Interviewer: How does a small helical binder hold a surface that mixes charged side chains with exposed hydrophobic ones? That is the problem on this DUF4240 domain-containing protein from Bacillota.

The target is: MFKNSFWGILKKGDWNNENEDQVFEPILQFLIDHNDKYIFDFHDLMSEFLYQLDRKEILEHSIHQNQVSDEDFLNQRAYVLTNGNKYYHDIISLIKPMDGELKCPKLLTLPAKAWSLKNKKPIEKYPHTPKYNIKTKSNTKYW

The starting minibinder is: MTPEEFVAQGEASLRAEGYSEEDSLDRLLLYILDKMYALRQAGLEDSEDYKFYSSAGERARARLWKVIQREEREEEQQ

In silico complex, binder last:
């Protein structure tokens, strides 16, 4: 899967919908229509972008951080991805600050949820380990 | 070499390795950011090397943005 395909898939979201569950529905339907490898490749690219955002300087440059946990920072990094490729590069280049009040934990489970719906199996049976460890401070070069 | 020449040569090298236009520019930008990071950790933000990579980063970002916009226009034409 090419990196521009990842961003193109996220653009399918209904980002103006007031119902948060409906925001991701077009993305889920698109992923379900593909094979398991496609879903796993999407998850690998997501993990790569999240891993690249795992940098101490991004946290230090951020605004509205109130006693940020490792889980909070991960959810904030997920929010960055939902705003697209340009915003991602603005954040990683330190041109714009990450906003600690903005989080998107639902993005993180999206690949496993798509797989679960497609295969009609419990989400706990999701077989793929993404290529990068997304836990905060896993990108040790920048901490 | 100028920042513009650096970006053009870096992109061409990555394209020759088989990376797409967008992936080449993304990888080049991350390389530039890593160099700038190392210089900041060394306290060399005022150095000529830092100014060079900062200028190269601006050019790589501008080039990447044009590639993204072109691909978006092509998608809208289906």
């Amino acid at each position: 899967m090419f990196k521009n395909s990842f961003w193109g898939i996220l653009k399918k979201g209904d980002w103006n919908n007031e119902n948060e569950d409906q925001v991701f529905e077009p993305i889920l339907q698109f992923l379900i229509d593909h094979n398991d490898k496609y879903i796993f490749d999407f998850h690998d690219l997501m993990s790569e972008f999240l891993y690249q955002l795992d940098r101490k300087e991004i946290l230090e440059h951020s605004i509205h951080q109130n006693q940020v946990s490792d889980e909070d920072f991960l959810n904030q990094r997920a929010y960055v991805l939902t705003n697209g490729n340009k915003y991602y590069h603005d954040i990683i280049s330190l041109i714009k600050p990450m906003d600690g009040e903005l989080k998107c934990p639902k993005l993180l489970t999206l690949p496993a949820k798509a797989w679960s719906l497609k295969n009609k199996k419990p989400i706990e049976k999701y077989p793929h380990t993404p290529k990068y460890n997304i836990k905060t401070k896993s990108n040790t070069k920048y901490w | 070499m100028t920042p513009e020449e650096f970006v053009a040569q870096g992109e061409a090298s990555l394209r020759a390795e088989g990376y797409s236009e967008e992936d080449s520019l993304d990888r080049l930008l991350l390389y530039i950011l890593d160099k700038m990071y190392a210089l900041r950790q060394a306290g060399l933000e005022d150095s000529e090397d830092y100014k060079f990579y900062s200028s190269a980063g601006e050019r790589a970002r501008a080039r990447l943005w044009k590639v993204i916009q072109r691909e978006e226009r092509e998608e809208e034409q289906q």

Designer: Every structure and binding verdict here is a prediction from a modeled interface, with nothing measured. Each variant modifies the best binder so far, the incumbent, and is compared with it.

Interviewer: Binder Glu22 rests against target Asn4 and hydrogen-bonds to Asn85. Which way does Glu22 to Tyr shift affinity?

Designer: Sharply downward, in the prediction. The binder sits differently, with the tyrosine hydrogen-bonding to target Lys96. The ring probably cannot substitute for glutamate at the original polar site.

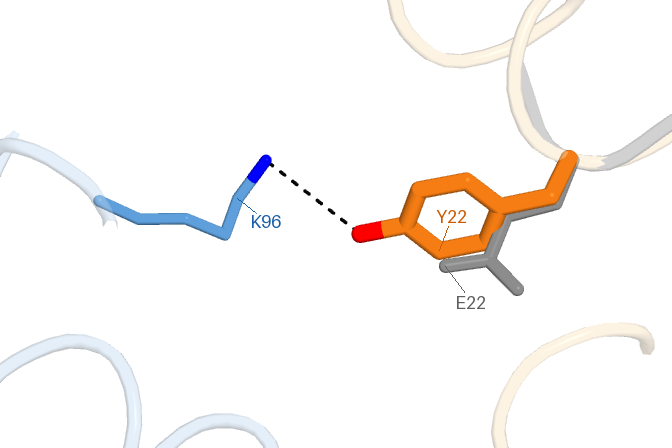
Glu22 to Tyr near target Lys96, with the old binder overlaid on the new pose, the old side chain gray, the new orange and target residues blue. Dashes in these pictures mark polar contacts in a single prediction; the discussion ignores those that don't recur across predictions.

Interviewer: Binder Asp34 forms a salt bridge with target Lys141 and a hydrogen bond with Tyr142. Would Asp34 to Val tighten or loosen the grip?

Designer: It is predicted to loosen it greatly, leaving no reliable placement. Valine's side chain can make neither interaction, which likely explains the loss.

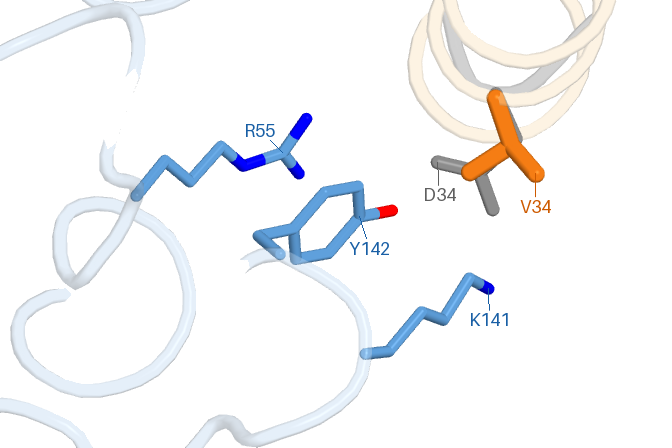
Asp34 to Val, overlaid on the earlier pose, with target Arg55, Lys141 and Tyr142.

Interviewer: Binder Leu30 touches target Gln52, while binder Arg61 pairs with target Asp90, touches Ile95 and lies near positive Lys86. Your verdict on Leu30 to Ser with Arg61 to Tyr?

Designer: Much looser predicted binding, with no trustworthy arrangement. Lost packing, lost charge pairing or both could be responsible.

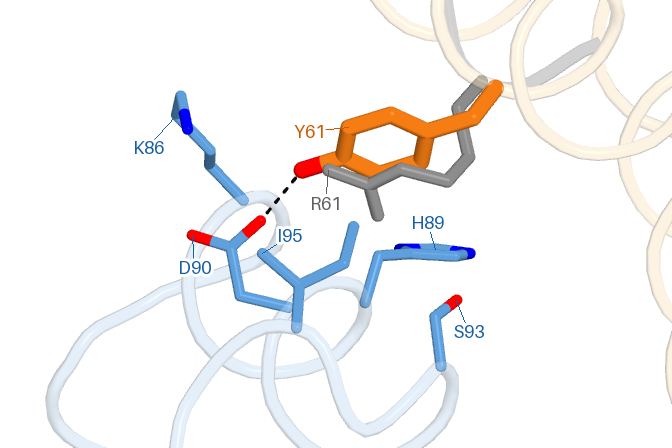
Arg61 to Tyr with target Lys86, Asp90 and Ile95.

Interviewer: Binder Gln41 grazes target Glu57, and binder Ile68 leans on target Asn85. Where does affinity go with Gln41 to His plus Ile68 to Leu?

Designer: Downward, as modeled. Histidine still grazes Glu57, leucine only brushes target Asn85 and Lys86, and binder Arg61 loses its salt bridge. Isoleucine's branching may fit better, though neither replacement is isolated.

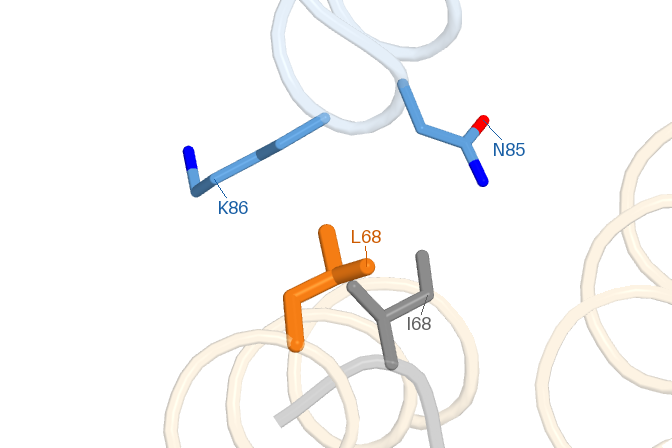
Ile68 to Leu with target Asn85 and Lys86.

Interviewer: Would Leu30 to His alone, at the contact with target Gln52, tighten or loosen the hold?

Designer: Loosen it considerably, the prediction says. The binder shifts, and histidine skims target Ile63, His64 and Asp99. A polar ring may fit poorly where leucine sits.

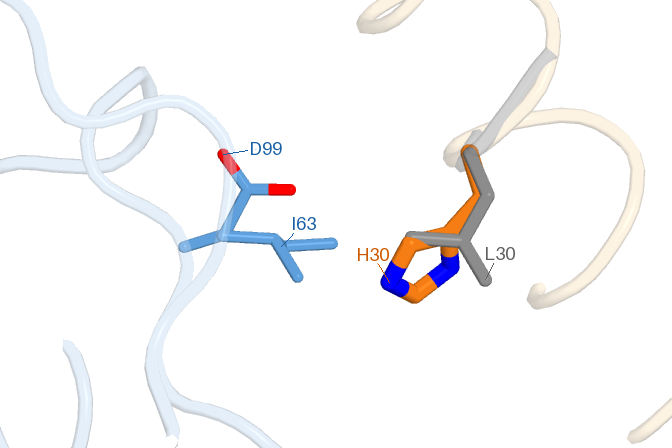
Leu30 to His near target Ile63 and Asp99, with the old binder overlaid on the new pose.

Interviewer: Arg61 to Ala changes the side chain meeting target Asp90 and Ile95. Tighter, looser or the same?

Designer: Far looser, by prediction. Alanine makes no lasting contact, and binder Glu72 stops packing against target Lys11. Arginine's reach and polar tip apparently outweigh any repulsion from target Lys86.

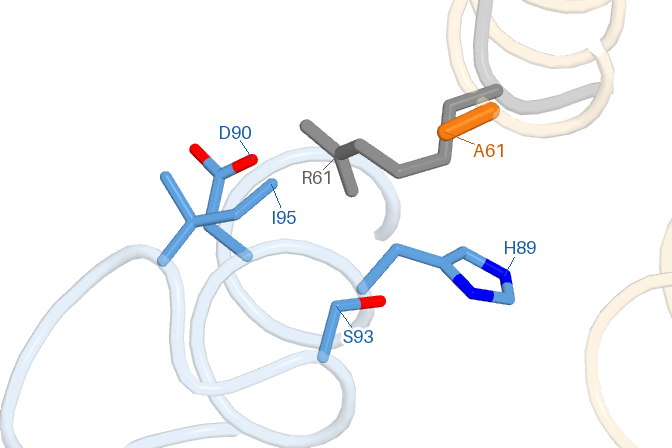
Arg61 to Ala with target Asp90, Ser93 and Ile95.

Interviewer: Binder Asp26 pairs with target Lys3 and hydrogen-bonds to His89; binder Tyr37 lies against target Glu57 and Tyr142. How does affinity move with Asp26 to Trp and Tyr37 to Met?

Designer: It is expected to fall steeply, and no dependable pose emerges. Tryptophan removes a charge and may crowd the site, but losing the tyrosine ring could also matter.

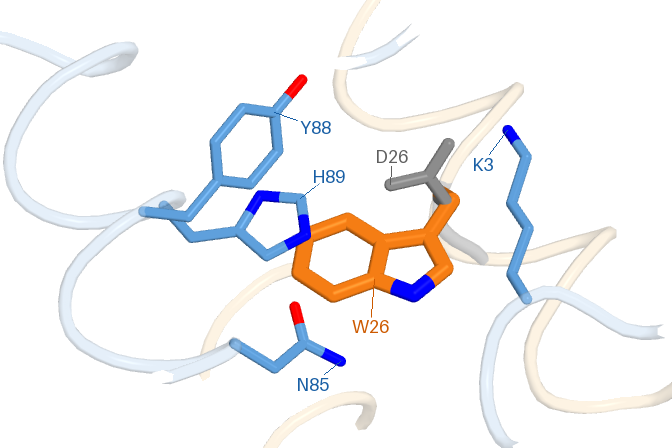
Asp26 to Trp, overlaid on the earlier pose, with target Lys3, Tyr88 and His89.

Interviewer: Binder Ala38 has no consistent target contact. Would Ala38 to Glu strengthen or weaken the grip?

Designer: Strengthen it, as computed, so this becomes the incumbent. Glutamate has no consistent contact here either, so the contacts do not explain the gain.

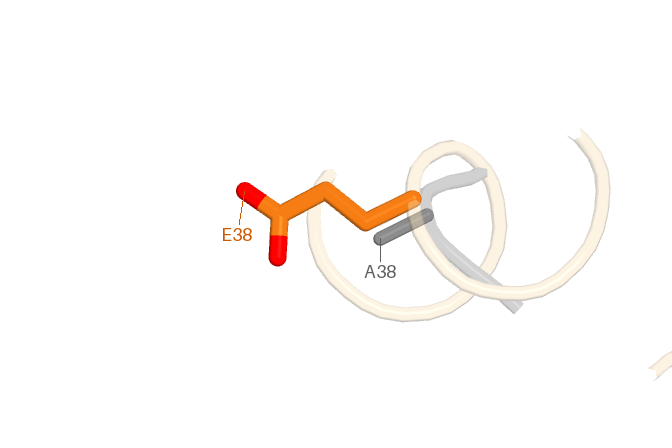
Ala38 to Glu, with no target residue close enough to draw.

Interviewer: Binder Trp65 rests on target Lys86. What is the verdict on Trp65 to Tyr?

Designer: Tighter in the model, and it is carried forward. Tyrosine meets target Lys86 and His89 and hydrogen-bonds to Asp90's side chain and backbone. A smaller ring bearing a hydroxyl seems to suit this polar patch. Binder Arg61 also gains a hydrogen bond to target Ser93, and binder Glu75 takes over Glu72's salt bridge to target Lys11.

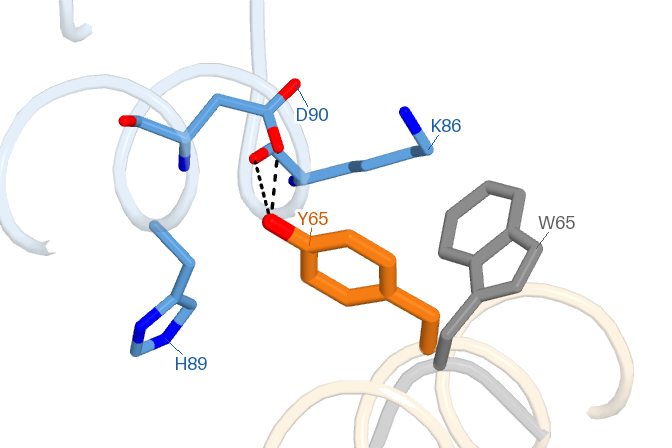
Trp65 to Tyr with target Lys86, His89 and Asp90.

Interviewer: Binder Tyr37 now touches target Glu57, Lys141 and Tyr142, hydrogen-bonding to Lys141's backbone. Binder Arg61 engages target Ser93 and Ile95. Which direction for Tyr37 to Gln with Arg61 to Lys?

Designer: Far downward in predicted affinity. Glutamine keeps only Tyr142, lysine scarcely reaches its partners, and binder Tyr65 loses its bond to the target backbone. Keeping polarity and charge seems insufficient, though the blame cannot be divided.

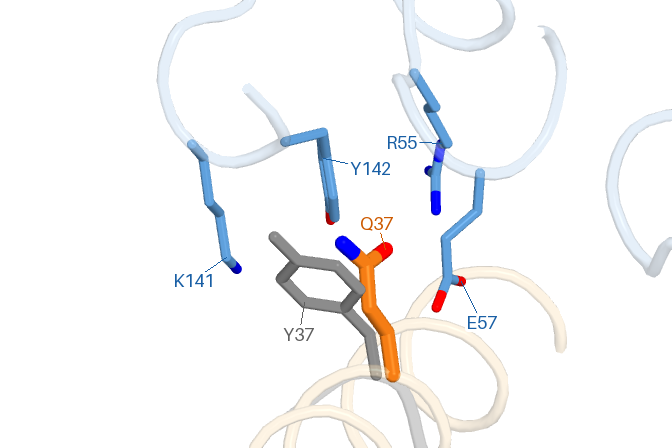
Tyr37 to Gln with target Glu57, Lys141 and Tyr142.

Interviewer: Binder Ser20, in a loop, has no steady partner, and binder Glu71 brushes target Asn4. Would Ser20 to Pro with Glu71 to Leu tighten or loosen binding?

Designer: Tighten it, by prediction, and both join the incumbent. Proline settles against target Phe2 and leucine against Asn4. Binder Glu22 gains a hydrogen bond to Asn4's backbone, while binder Glu76 replaces Glu75 opposite target Lys11. Added nonpolar packing plausibly helps, but neither replacement earns separate credit.

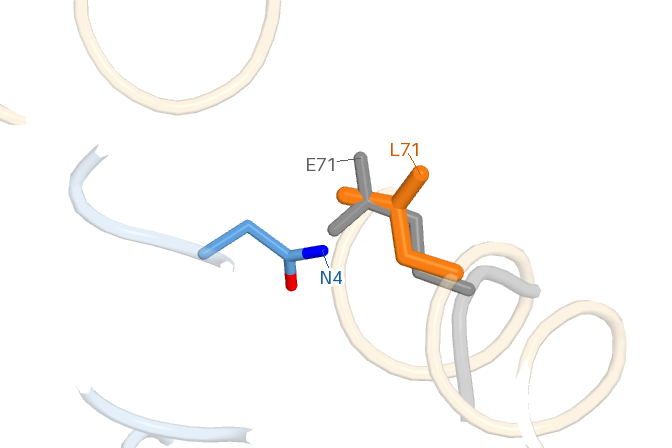
Glu71 to Leu with target Asn4.

Interviewer: Binder Glu75 just reaches target Gly8. Your call on Glu75 to Val?

Designer: About the same predicted binding, so the incumbent stays. Valine finds no lasting partner, suggesting this position contributes little.

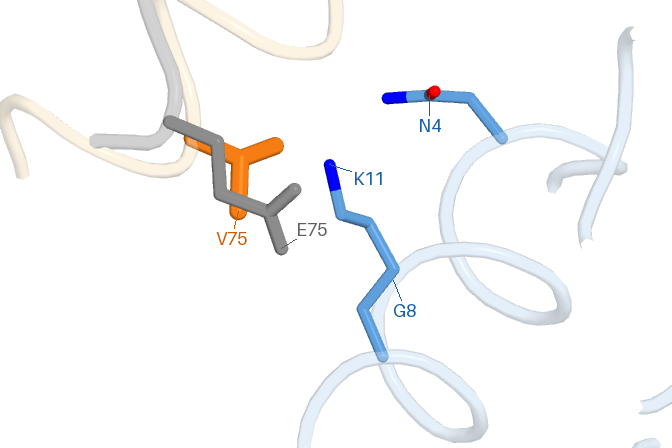
Glu75 to Val with target Asn4, Gly8 and Lys11.

Interviewer: Binder Leu29 sits against target His89. Which way does Leu29 to Phe move affinity?

Designer: Neither way appreciably, as modeled, and leucine stays. Phenylalanine keeps His89 and adds target Ser93, but binder Arg61 loses that serine. The gains and losses may cancel.

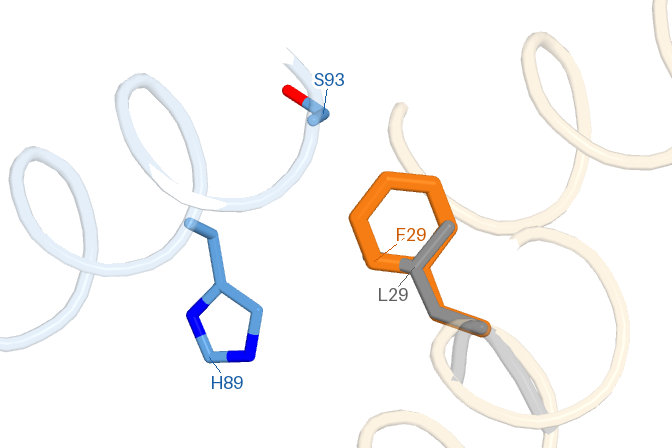
Leu29 to Phe with target His89 and Ser93.

Interviewer: Binder Arg27 lies near target Lys3, both positive. Would Arg27 to Asp tighten or loosen the grip?

Designer: Loosen it, in the prediction. Aspartate forms a salt bridge with Lys3, but binder Asp23 loses its own. With binder Asp26 also present, the acids probably compete for one lysine.

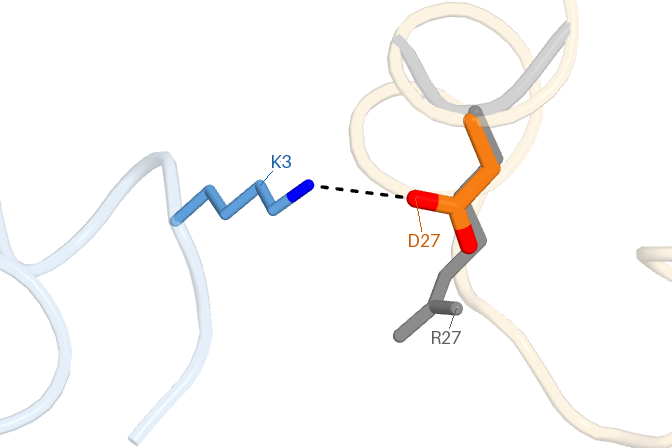
Arg27 to Asp with target Lys3.

Interviewer: Asp26 to Glu lengthens the acid engaging target Lys3 and His89. Tighter, looser or the same?

Designer: Much the same, as computed, so it is not kept. The salt bridge survives, while packing replaces the His89 hydrogen bond and negative target Glu48 lies close. Charge may matter more than length here.

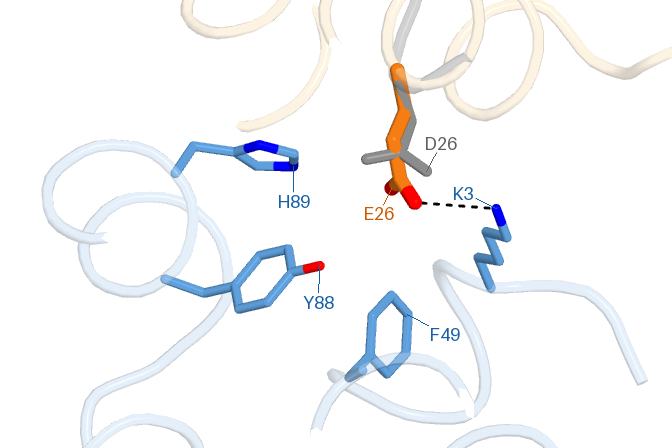
Asp26 to Glu with target Lys3, Phe49, Tyr88 and His89.

Interviewer: Where does Ile68 to Ser, at the contact with target Asn85, send affinity?

Designer: Steeply down, by prediction. Serine hardly reaches Asn85, binder Tyr65 loses its bond to the target backbone, and binder Glu76 loses its salt bridge. Together with the leucine variant, this suggests isoleucine's bulk and shape help seat the helix.

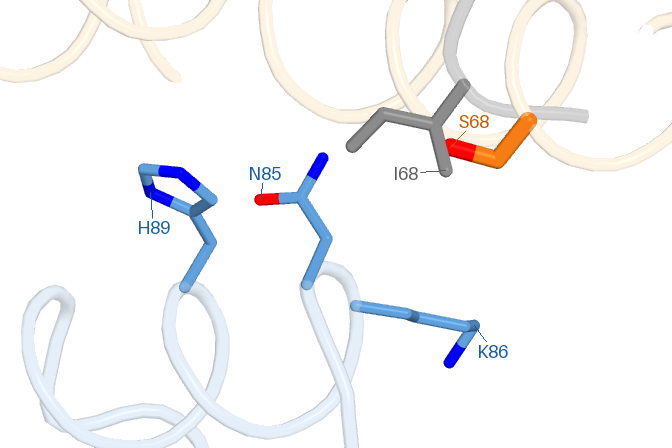
Ile68 to Ser with target Asn85, Lys86 and His89.

Interviewer: Binder Asp23 and Asp26 both pair with target Lys3. Would Asp23 to Glu with Asp26 to Glu tighten or loosen the hold?

Designer: Likely neither; predicted binding is similar and the incumbent stands. Glu23 hydrogen-bonds to Lys3's backbone and Glu26 keeps its salt bridge, but binder Glu22 loses target Asn4. It looks like an even trade.

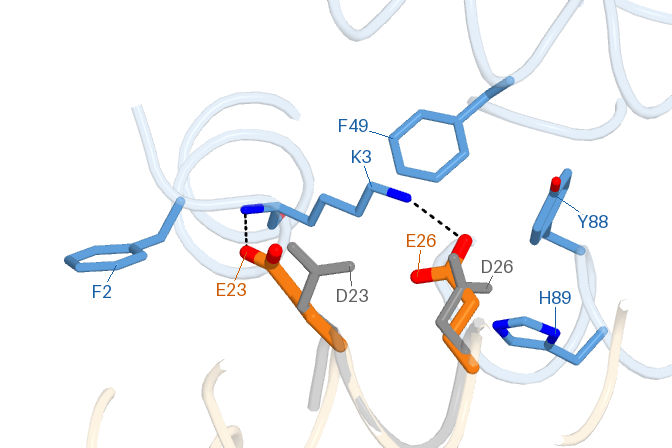
Asp23 to Glu and Asp26 to Glu with target Phe2, Lys3 and His89.

Interviewer: Which design is best overall?

Designer: The one combining Ala38 to Glu, Trp65 to Tyr, Ser20 to Pro and Glu71 to Leu. It is predicted to bind far better than the start, with a confidently modeled interface.

Its sequence is: MTPEEFVAQGEASLRAEGYPEEDSLDRLLLYILDKMYELRQAGLEDSEDYKFYSSAGERARARLYKVIQRLEREEEQQ

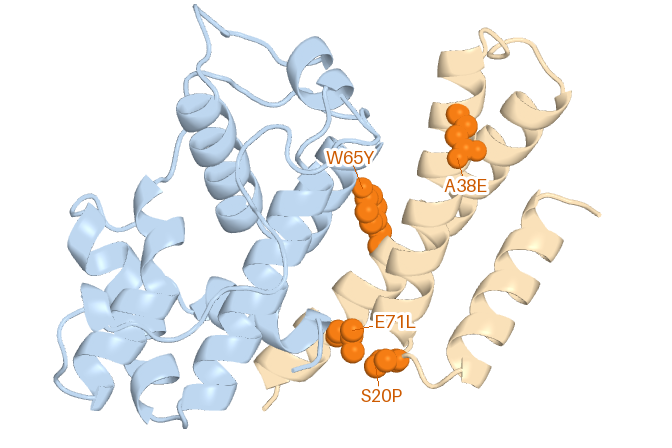
The final complex, with the target pale blue, the binder pale orange and side chains differing from the start as orange spheres.

Interviewer: What does this target want from a binder?

Designer: On the binder's second helix, the predictions favor Glu22 against target Asn4 and Asn85, acids of either length at 23 and 26 for target Lys3, and Asp34 for target Lys141 and Tyr142. Binder Glu38 also pairs with that lysine in the final model. Leucine suits position 30, position 29 accepts leucine or phenylalanine, and Tyr37 looks worth keeping, though only paired replacements test it.

On the third helix, they favor Arg61 reaching target Ser93 and Ile95, Tyr65 bonding to target Asp90, and Ile68 against target Asn85. Binder Pro20 and Leu71 together add packing around target Phe2 and Asn4. The predictions argue against trading the binder's acids at 22 or 34 for aromatic or nonpolar groups, putting polar residues at 30, shrinking 61 or 68, or crowding another acid around target Lys3.